The target was the transcriptional antiterminator Rof from Piscirickettsiaceae.

Target sequence: MPISCHLYDQLEVAAMRKQTVRLTFEPPHSETVFEGVITDLFSRNGEEFLKAKNGDQENLVWPLEGLVSIERLKDPK

Starting nanobody, numbered sequentially along the chain: QVQLQESGGGLVQAGGSLKLSCTASGLSPSFETMGWFRQIARKKREFVASIGLSDGSTNYLDSVKGRFIISRDDAKNTLYLQMNSLKPEDTAVYYCAASYQERLSDNLQRVAYWGQGTQVTVSS

Backbone model:
Amino acid sequence: MPISCHLYDQLEVAAMRKQTVRLTFEPPHSETVFEGVITDLFSRNGEEFLKAKNGDQENLVWPLEGLVSIERLKDPK
Amino acid sequence: QVQLQESGGGLVQAGGSLKLSCTASGLSPSFETMGWFRQIARKKREFVASIGLSDGSTNYLDSVKGRFIISRDDAKNTLYLQMNSLKPEDTAVYYCAASYQERLSDNLQRVAYWGQGTQVTVSS
């Protein structure tokens, strides 16, 4: 299911501003809630992805398909 | 919808062998890595082995190198783990995993999908 233009725009703004976000994905995705910083948005094989980091964990890659929501979080937890 | 289903677990004596299978359906062409993790009770899941879907490269947990062999059959969308010279320390629930990232490690956030798990019990 493609995400809305509004949700995609929120992802772009959060990435540009290096904001910490909470992302929620629908099952069966292994990570249903992720908190971290989006570092890139890209396409691969006709599918759209985000790249993110969380603490010392970098280059985490998830598809935009299945993304339900994005919530911007206040300064770092 | 991606689904991973493990099979082949069971009870085996130390020194014995088992071969685990993971049948996959709904796989994305964007997946880069599949692998096996295991979970001993009350501990976090531990990386065991991975195989790159494009280049066939393999990586193993040090304690299983030389005993475990990961492989896959592209035509059947099936991942295997041949486990030889089993030790009681290998007793765990084994999970199949798929990822959009090139490498798997103990960082569980790299895994996009998990299977349901299959129990391997190695008796002394």

All structures and binding effects here were computed, not measured, and may be mistaken.

The first trial was Y100->M + N107->D, both in the binder's CDR3 loop. Y100 had packed against the target's F49, V61 and P63, with a backbone hydrogen bond to R44, while N107 had hydrogen-bonded to the target's Q57. Predicted binding deteriorated versus the starting design, which remained the running best. The variant could not be placed reliably on the target. Methionine lacks a flat ring and aspartate adds a charge, and either could have been responsible.

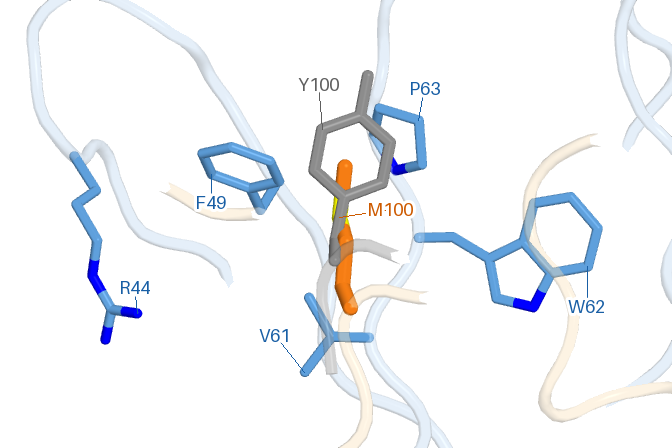
Y100->M beside the target's R44, F49, V61 and P63, with the old side chain gray, the new one orange and target residues blue. Dashes in these pictures mark polar contacts in a single prediction; the description keeps to bonds found in a majority of the models.

Next came S30->N + V111->M. The binder's S30, in CDR1, had touched the target's F49 and hydrogen-bonded to E47 and the R44 backbone; V111, in CDR3, had made a backbone hydrogen bond to the target's own S30. Applied to the running best, the pair favored binding in the prediction and was kept. The pose shifted: N30 retained serine's partners and added a hydrogen bond to the target's N45, M111 settled against L60 and W62, and Y100 gained a hydrogen bond to E47. Both longer side chains probably helped by reaching more of the target.

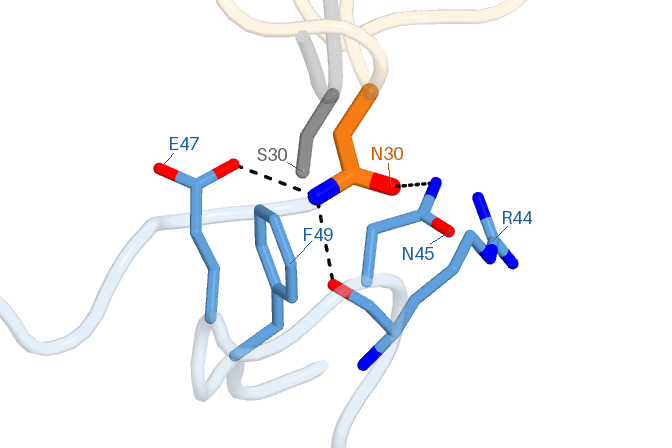
S30->N among the target's R44, N45, E47 and F49.

N30->L + R110->K altered that asparagine and a CDR3 arginine that had formed a salt bridge with the target's E31. With both in place, modelled binding was far weaker than for the running best, and no trustworthy pose emerged. Lysine keeps the positive charge, whereas leucine, though about asparagine's size, has no hydrogen-bonding side chain, making position 30 the likelier culprit.

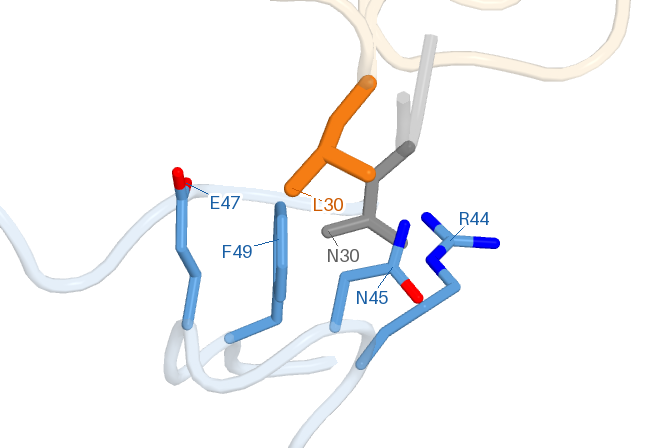
N30->L with the target's R44, N45, E47 and F49.

P29->L + Y100->G + R103->I involved a CDR1 proline resting on the target's N45, the tyrosine spanning E47, F49 and P63, and a CDR3 arginine with no consistent contact. Once these were introduced, binding was expected to weaken sharply. The binding geometry was left uncertain. Glycine removes the whole tyrosine side chain, and losing proline may also have loosened CDR1.

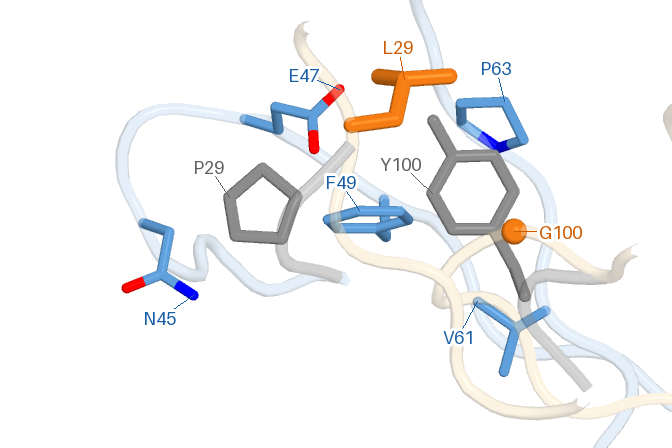
Y100->G and P29->L, laid onto the earlier pose, near the target's N45, E47, F49 and P63.

The following trial combined E32->I + Y100->F. The binder's E32, in CDR1, had formed a salt bridge with the target's R44, and Y100 had hydrogen-bonded to E47. Computed binding deteriorated versus the running best, without a dependable pose. Phenylalanine keeps the ring but drops the hydroxyl, and isoleucine drops the charge, so the loss of either polar interaction could explain the decline.

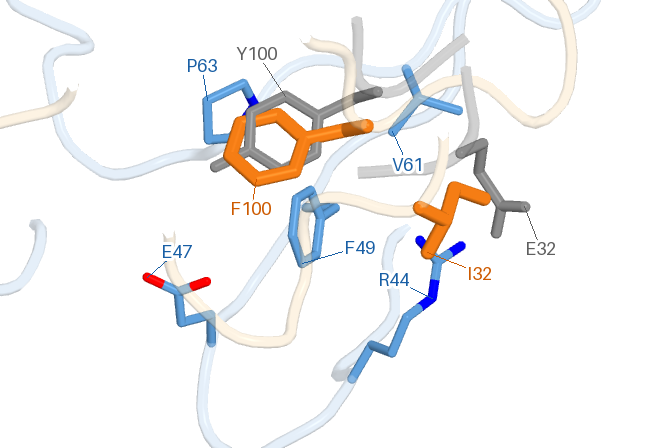
Y100->F and E32->I alongside the target's R44, E47, F49 and P63.

P29->G + N30->Y changed adjacent CDR1 residues, the proline lying against the target's N45 and the asparagine bonded to R44, N45 and E47. These mutations were predicted to disfavor binding. No convincing placement was found. Tyrosine may have been too bulky for the space a small amide had occupied, and glycine may have made the loop too flexible.

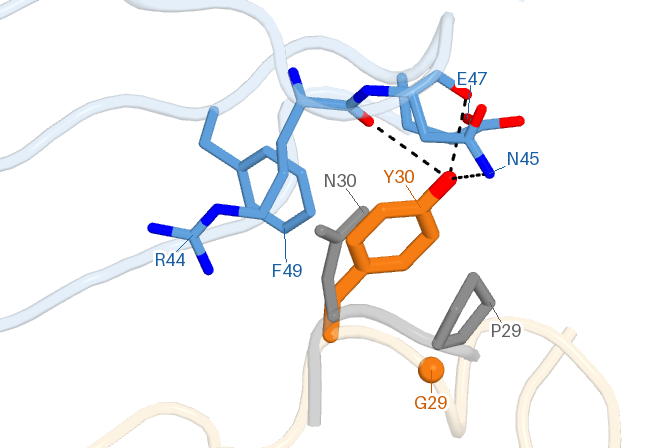
N30->Y and P29->G next to the target's R44, N45, E47 and F49.

N30->F + Y100->V replaced binder residues that had each packed against the target's F49 and hydrogen-bonded to E47. With this pair in place, predicted binding was much weaker than for the running best, and the pose was unresolved. Neither new side chain can donate a hydrogen bond, which may have left the target's E47 carboxylate short of partners.

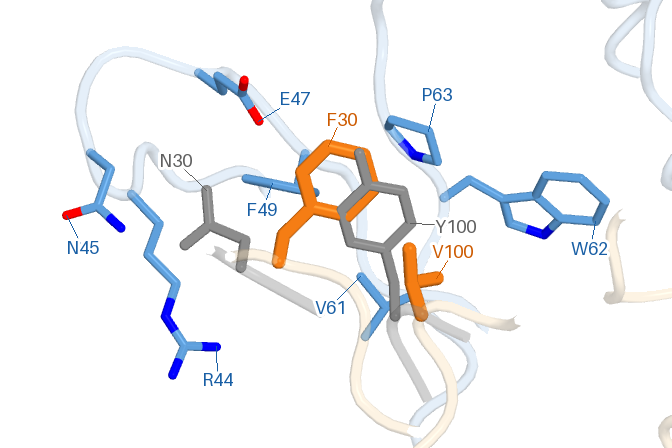
N30->F and Y100->V around the target's R44, N45, E47, F49 and P63.

R103->K + N107->Y + Q109->S lay entirely in CDR3. N107 had made a backbone hydrogen bond to the target's Q57, while R103 and Q109 had no persistent contacts in the running best. When the three were introduced, modelled binding improved, and they were carried forward. Y107 packed against the target's Q57 and L60, S109 made a backbone hydrogen bond to the target's S30, and K103 stayed unengaged. The binder's Q101 lost touch with L60. Covering that leucine with a ring was a plausible benefit, though it was not tested separately.

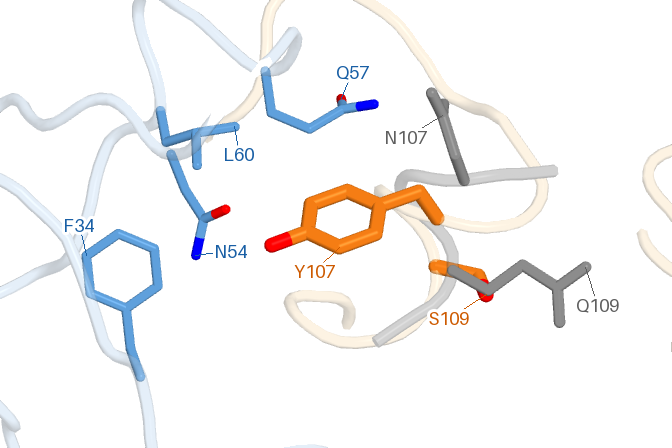
N107->Y and Q109->S with the target's F34, N54, Q57 and L60.

In Y100->L + A112->S + Y113->F, the tyrosine at the target's E47, F49 and P63 changed along with two later CDR3 residues. A112 had grazed the target's S30, and Y113 had rested on P28 and H29. Predicted binding deteriorated greatly versus the running best. No reliable complex was obtained. Leucine offers neither ring nor hydroxyl, and the result fitted the earlier losses at position 100, although the other mutations may have contributed.

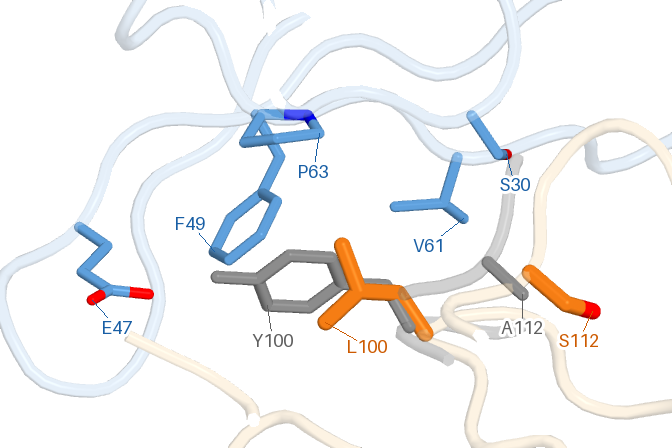
Y100->L and A112->S near the target's S30, E47, F49 and P63.

Q101->N + Y113->W followed. In CDR3, Q101 had packed on the target's V61 and hydrogen-bonded to its backbone, and Y113 had lain against P28 and H29. Applied together, they favored binding in the model and joined the running best. N101 preserved glutamine's contacts, while W113 extended to the target's P63. The binder's R110 traded packing on the target's E31 for a hydrogen bond to the V33 backbone, and A112 gained a backbone hydrogen bond to H29. Prolines stack well against aromatic rings, so the broader indole was a likely contributor.

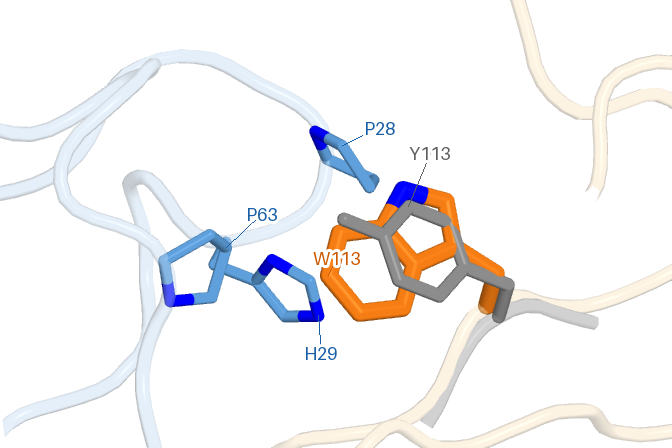
Y113->W beside the target's P28, H29 and P63.

S28->Y + M111->V exchanged a CDR1 serine hydrogen-bonded to the target's E47 and the methionine lying on L60 and W62. With these in place, computed binding was far weaker than for the running best. The variant had no well-defined pose. Tyrosine carries its hydroxyl much farther out than serine, perhaps too far for E47, and valine gave up methionine's reach.

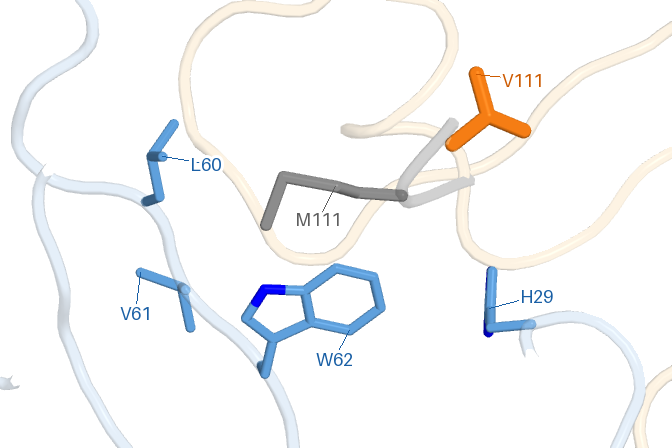
M111->V, laid onto the earlier pose, with the target's H29, L60, V61 and W62.

Y107->L + L108->Y swapped neighbors in CDR3. Y107 had covered the target's Q57 and L60, while L108 had only brushed L60. On making the swap, binding was predicted to weaken considerably. L107 touched just Q57 and Y108 took over L60, but the binder's R110 and A112 lost their hydrogen bonds to the target's V33 and H29. Moving the ring along the loop may therefore have disturbed how the rest of CDR3 sat.

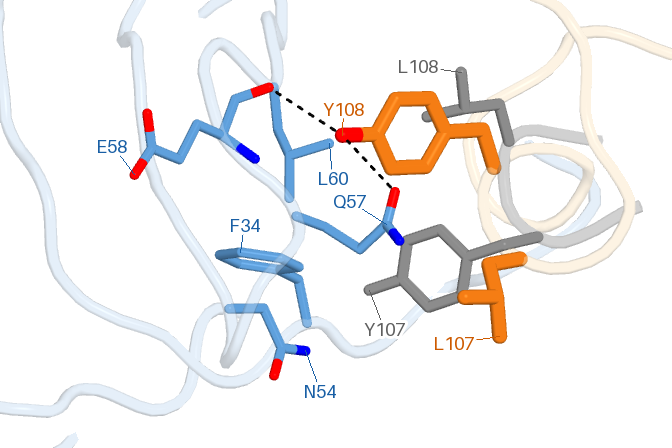
Y107->L and L108->Y by the target's F34, N54, Q57 and L60.

S28->T + R110->L changed the serine bonded to the target's E47 and the arginine hydrogen-bonded to T32 and V33. Modelled binding deteriorated versus the running best. T28 kept the bond to E47 and added some packing, whereas L110 lost arginine's bonds and merely skimmed the target's W62. That loss may have gone uncompensated here, though a cost from threonine could not be excluded.

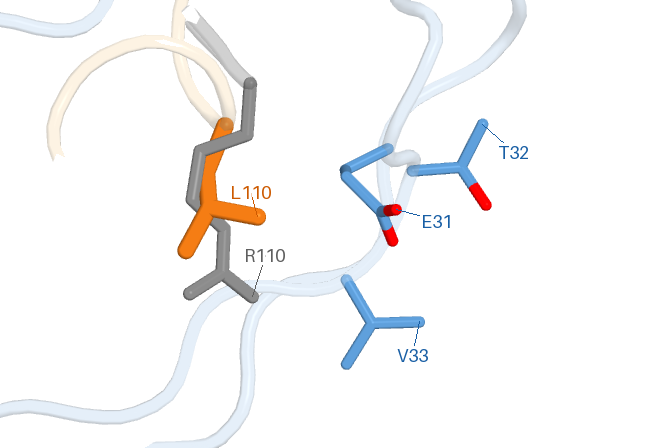
R110->L with the target's E31, T32 and V33.

R110->L + A112->I paired the same mutation of the arginine at the target's T32 and V33 with a change to the alanine whose backbone bonded to H29. This combination was predicted to favor binding and became the running best. I112 kept the backbone bond, and L110 made only glancing contacts, but the pose shifted. The binder's M111 left the target's L60 and W62 for F25, H29, F34 and P63, and Y107 came off Q57. The binder's D106 and S109 gained hydrogen bonds to Q57, and the S109 backbone bonded to W62. Since R110->L had appeared in both a loss and a gain, the benefit probably came from CDR3 reseating in this combination.

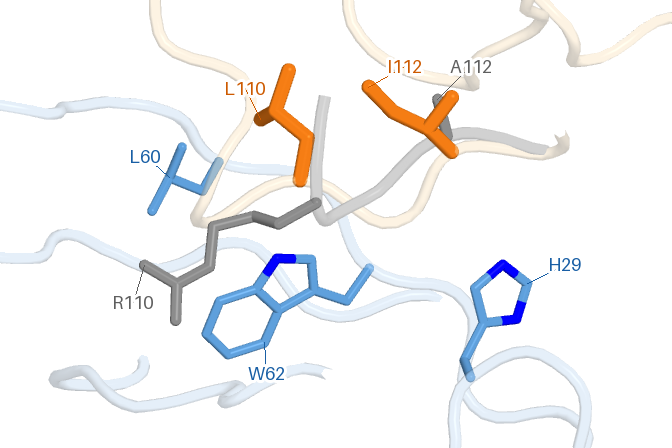
R110->L and A112->I, with the old binder laid onto the new pose, near the target's H29, L60 and W62.

P29->S + M111->I + W113->Y altered a proline now only just touching the target's N45, the methionine among F25, H29, F34 and P63, and the tryptophan on H29. With all three in place, predicted binding was weaker than for the running best. S29 gained a hydrogen bond to N45, Y113 stayed on H29, and I111 touched W62 in place of F34. However, the binder's D106 and I112 lost their backbone bonds to Q57 and H29. Branched isoleucine may have fitted the aromatic patch less well than flexible methionine.

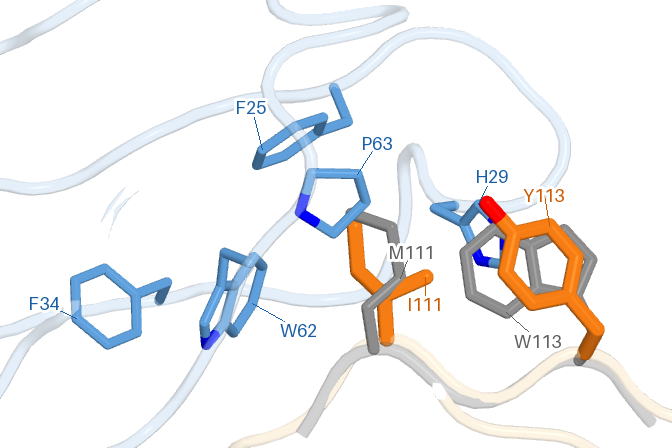
M111->I and W113->Y among the target's F25, H29, F34, W62 and P63.

M111->V + W113->Y again replaced the methionine in that aromatic patch and the tryptophan on the target's H29. When these were introduced, computed binding weakened greatly. V111 fell back to the target's L60 and W62, Y113 lay on P28 and H29, and the binder's D106 and S109 lost their bonds to Q57 and W62. Because W113->Y was shared with the previous trial, the larger drop suggested that valine was too short, although P29->S also distinguished the two.

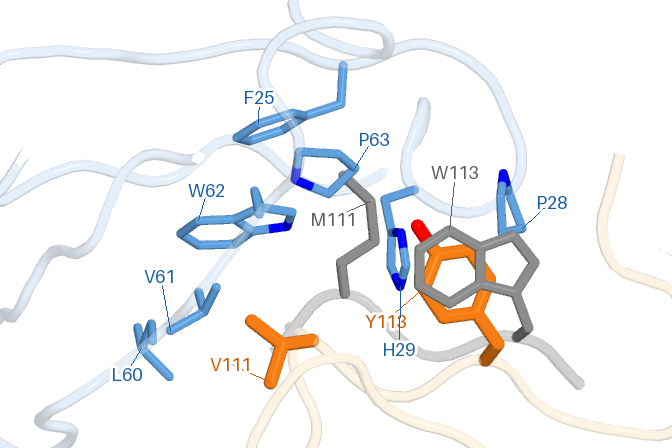
M111->V and W113->Y with the target's F25, P28, H29, L60, W62 and P63.

N30->P + D106->Y replaced the asparagine bonded to the target's R44, N45 and E47 and the CDR3 aspartate whose backbone bonded to Q57. Predicted binding deteriorated steeply versus the running best, with no credible pose. Proline has neither a polar side chain nor a backbone NH, so it probably dismantled the network at position 30; the effect of Y106 could not be separated.

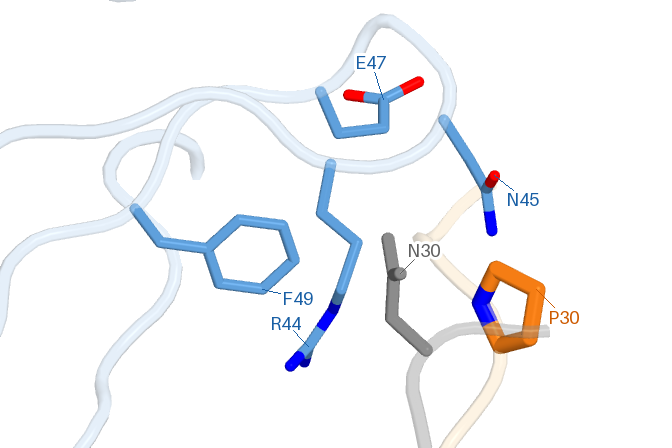
N30->P beside the target's R44, N45, E47 and F49.

The best design overall carried S30->N + Q101->N + R103->K + N107->Y + Q109->S + R110->L + V111->M + A112->I + Y113->W. It was predicted to bind far better than the start, with moderate confidence in its interface.

Final sequence: QVQLQESGGGLVQAGGSLKLSCTASGLSPNFETMGWFRQIARKKREFVASIGLSDGSTNYLDSVKGRFIISRDDAKNTLYLQMNSLKPEDTAVYYCAASYNEKLSDYLSLMIWWGQGTQVTVSS

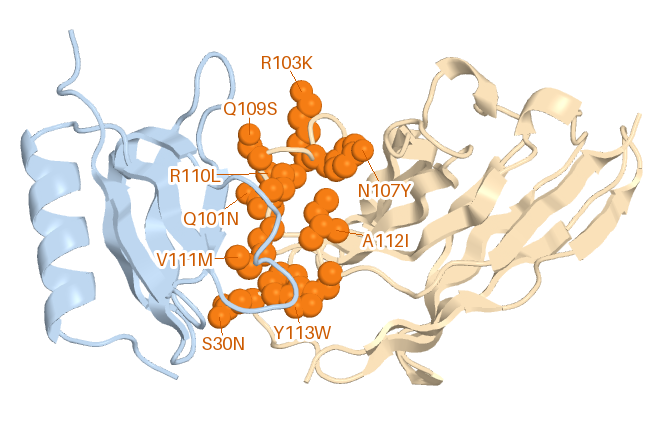
The final complex, with the target pale blue, the binder pale orange and the side chains that differ from the start as orange spheres.

Since no mutation was tried alone, the lessons rest on recurring patterns. At the target's R44, N45, E47 and F49, the predictions favored precise polar partners from the binder: a small hydroxyl at 28, asparagine at 30, an acid at 32 facing R44, and tyrosine at 100 to combine ring packing with a hydrogen bond to E47. Farther along CDR3, they favored a long, flexible hydrophobic side chain at 111 for the target's F25, H29, F34 and P63, with tryptophan at 113 against H29. An amide at binder position 101 served the target's V61 backbone, serine at 109 served N54 and Q57, and the backbones of 106, 109 and 112 bonded to Q57, W62 and H29. Leucine at 110 was favored only alongside isoleucine at 112. The changes to avoid, according to the predictions, were nonpolar or bulky residues at binder position 30, any of the tested replacements for Y100, and branched residues, especially valine, at 111.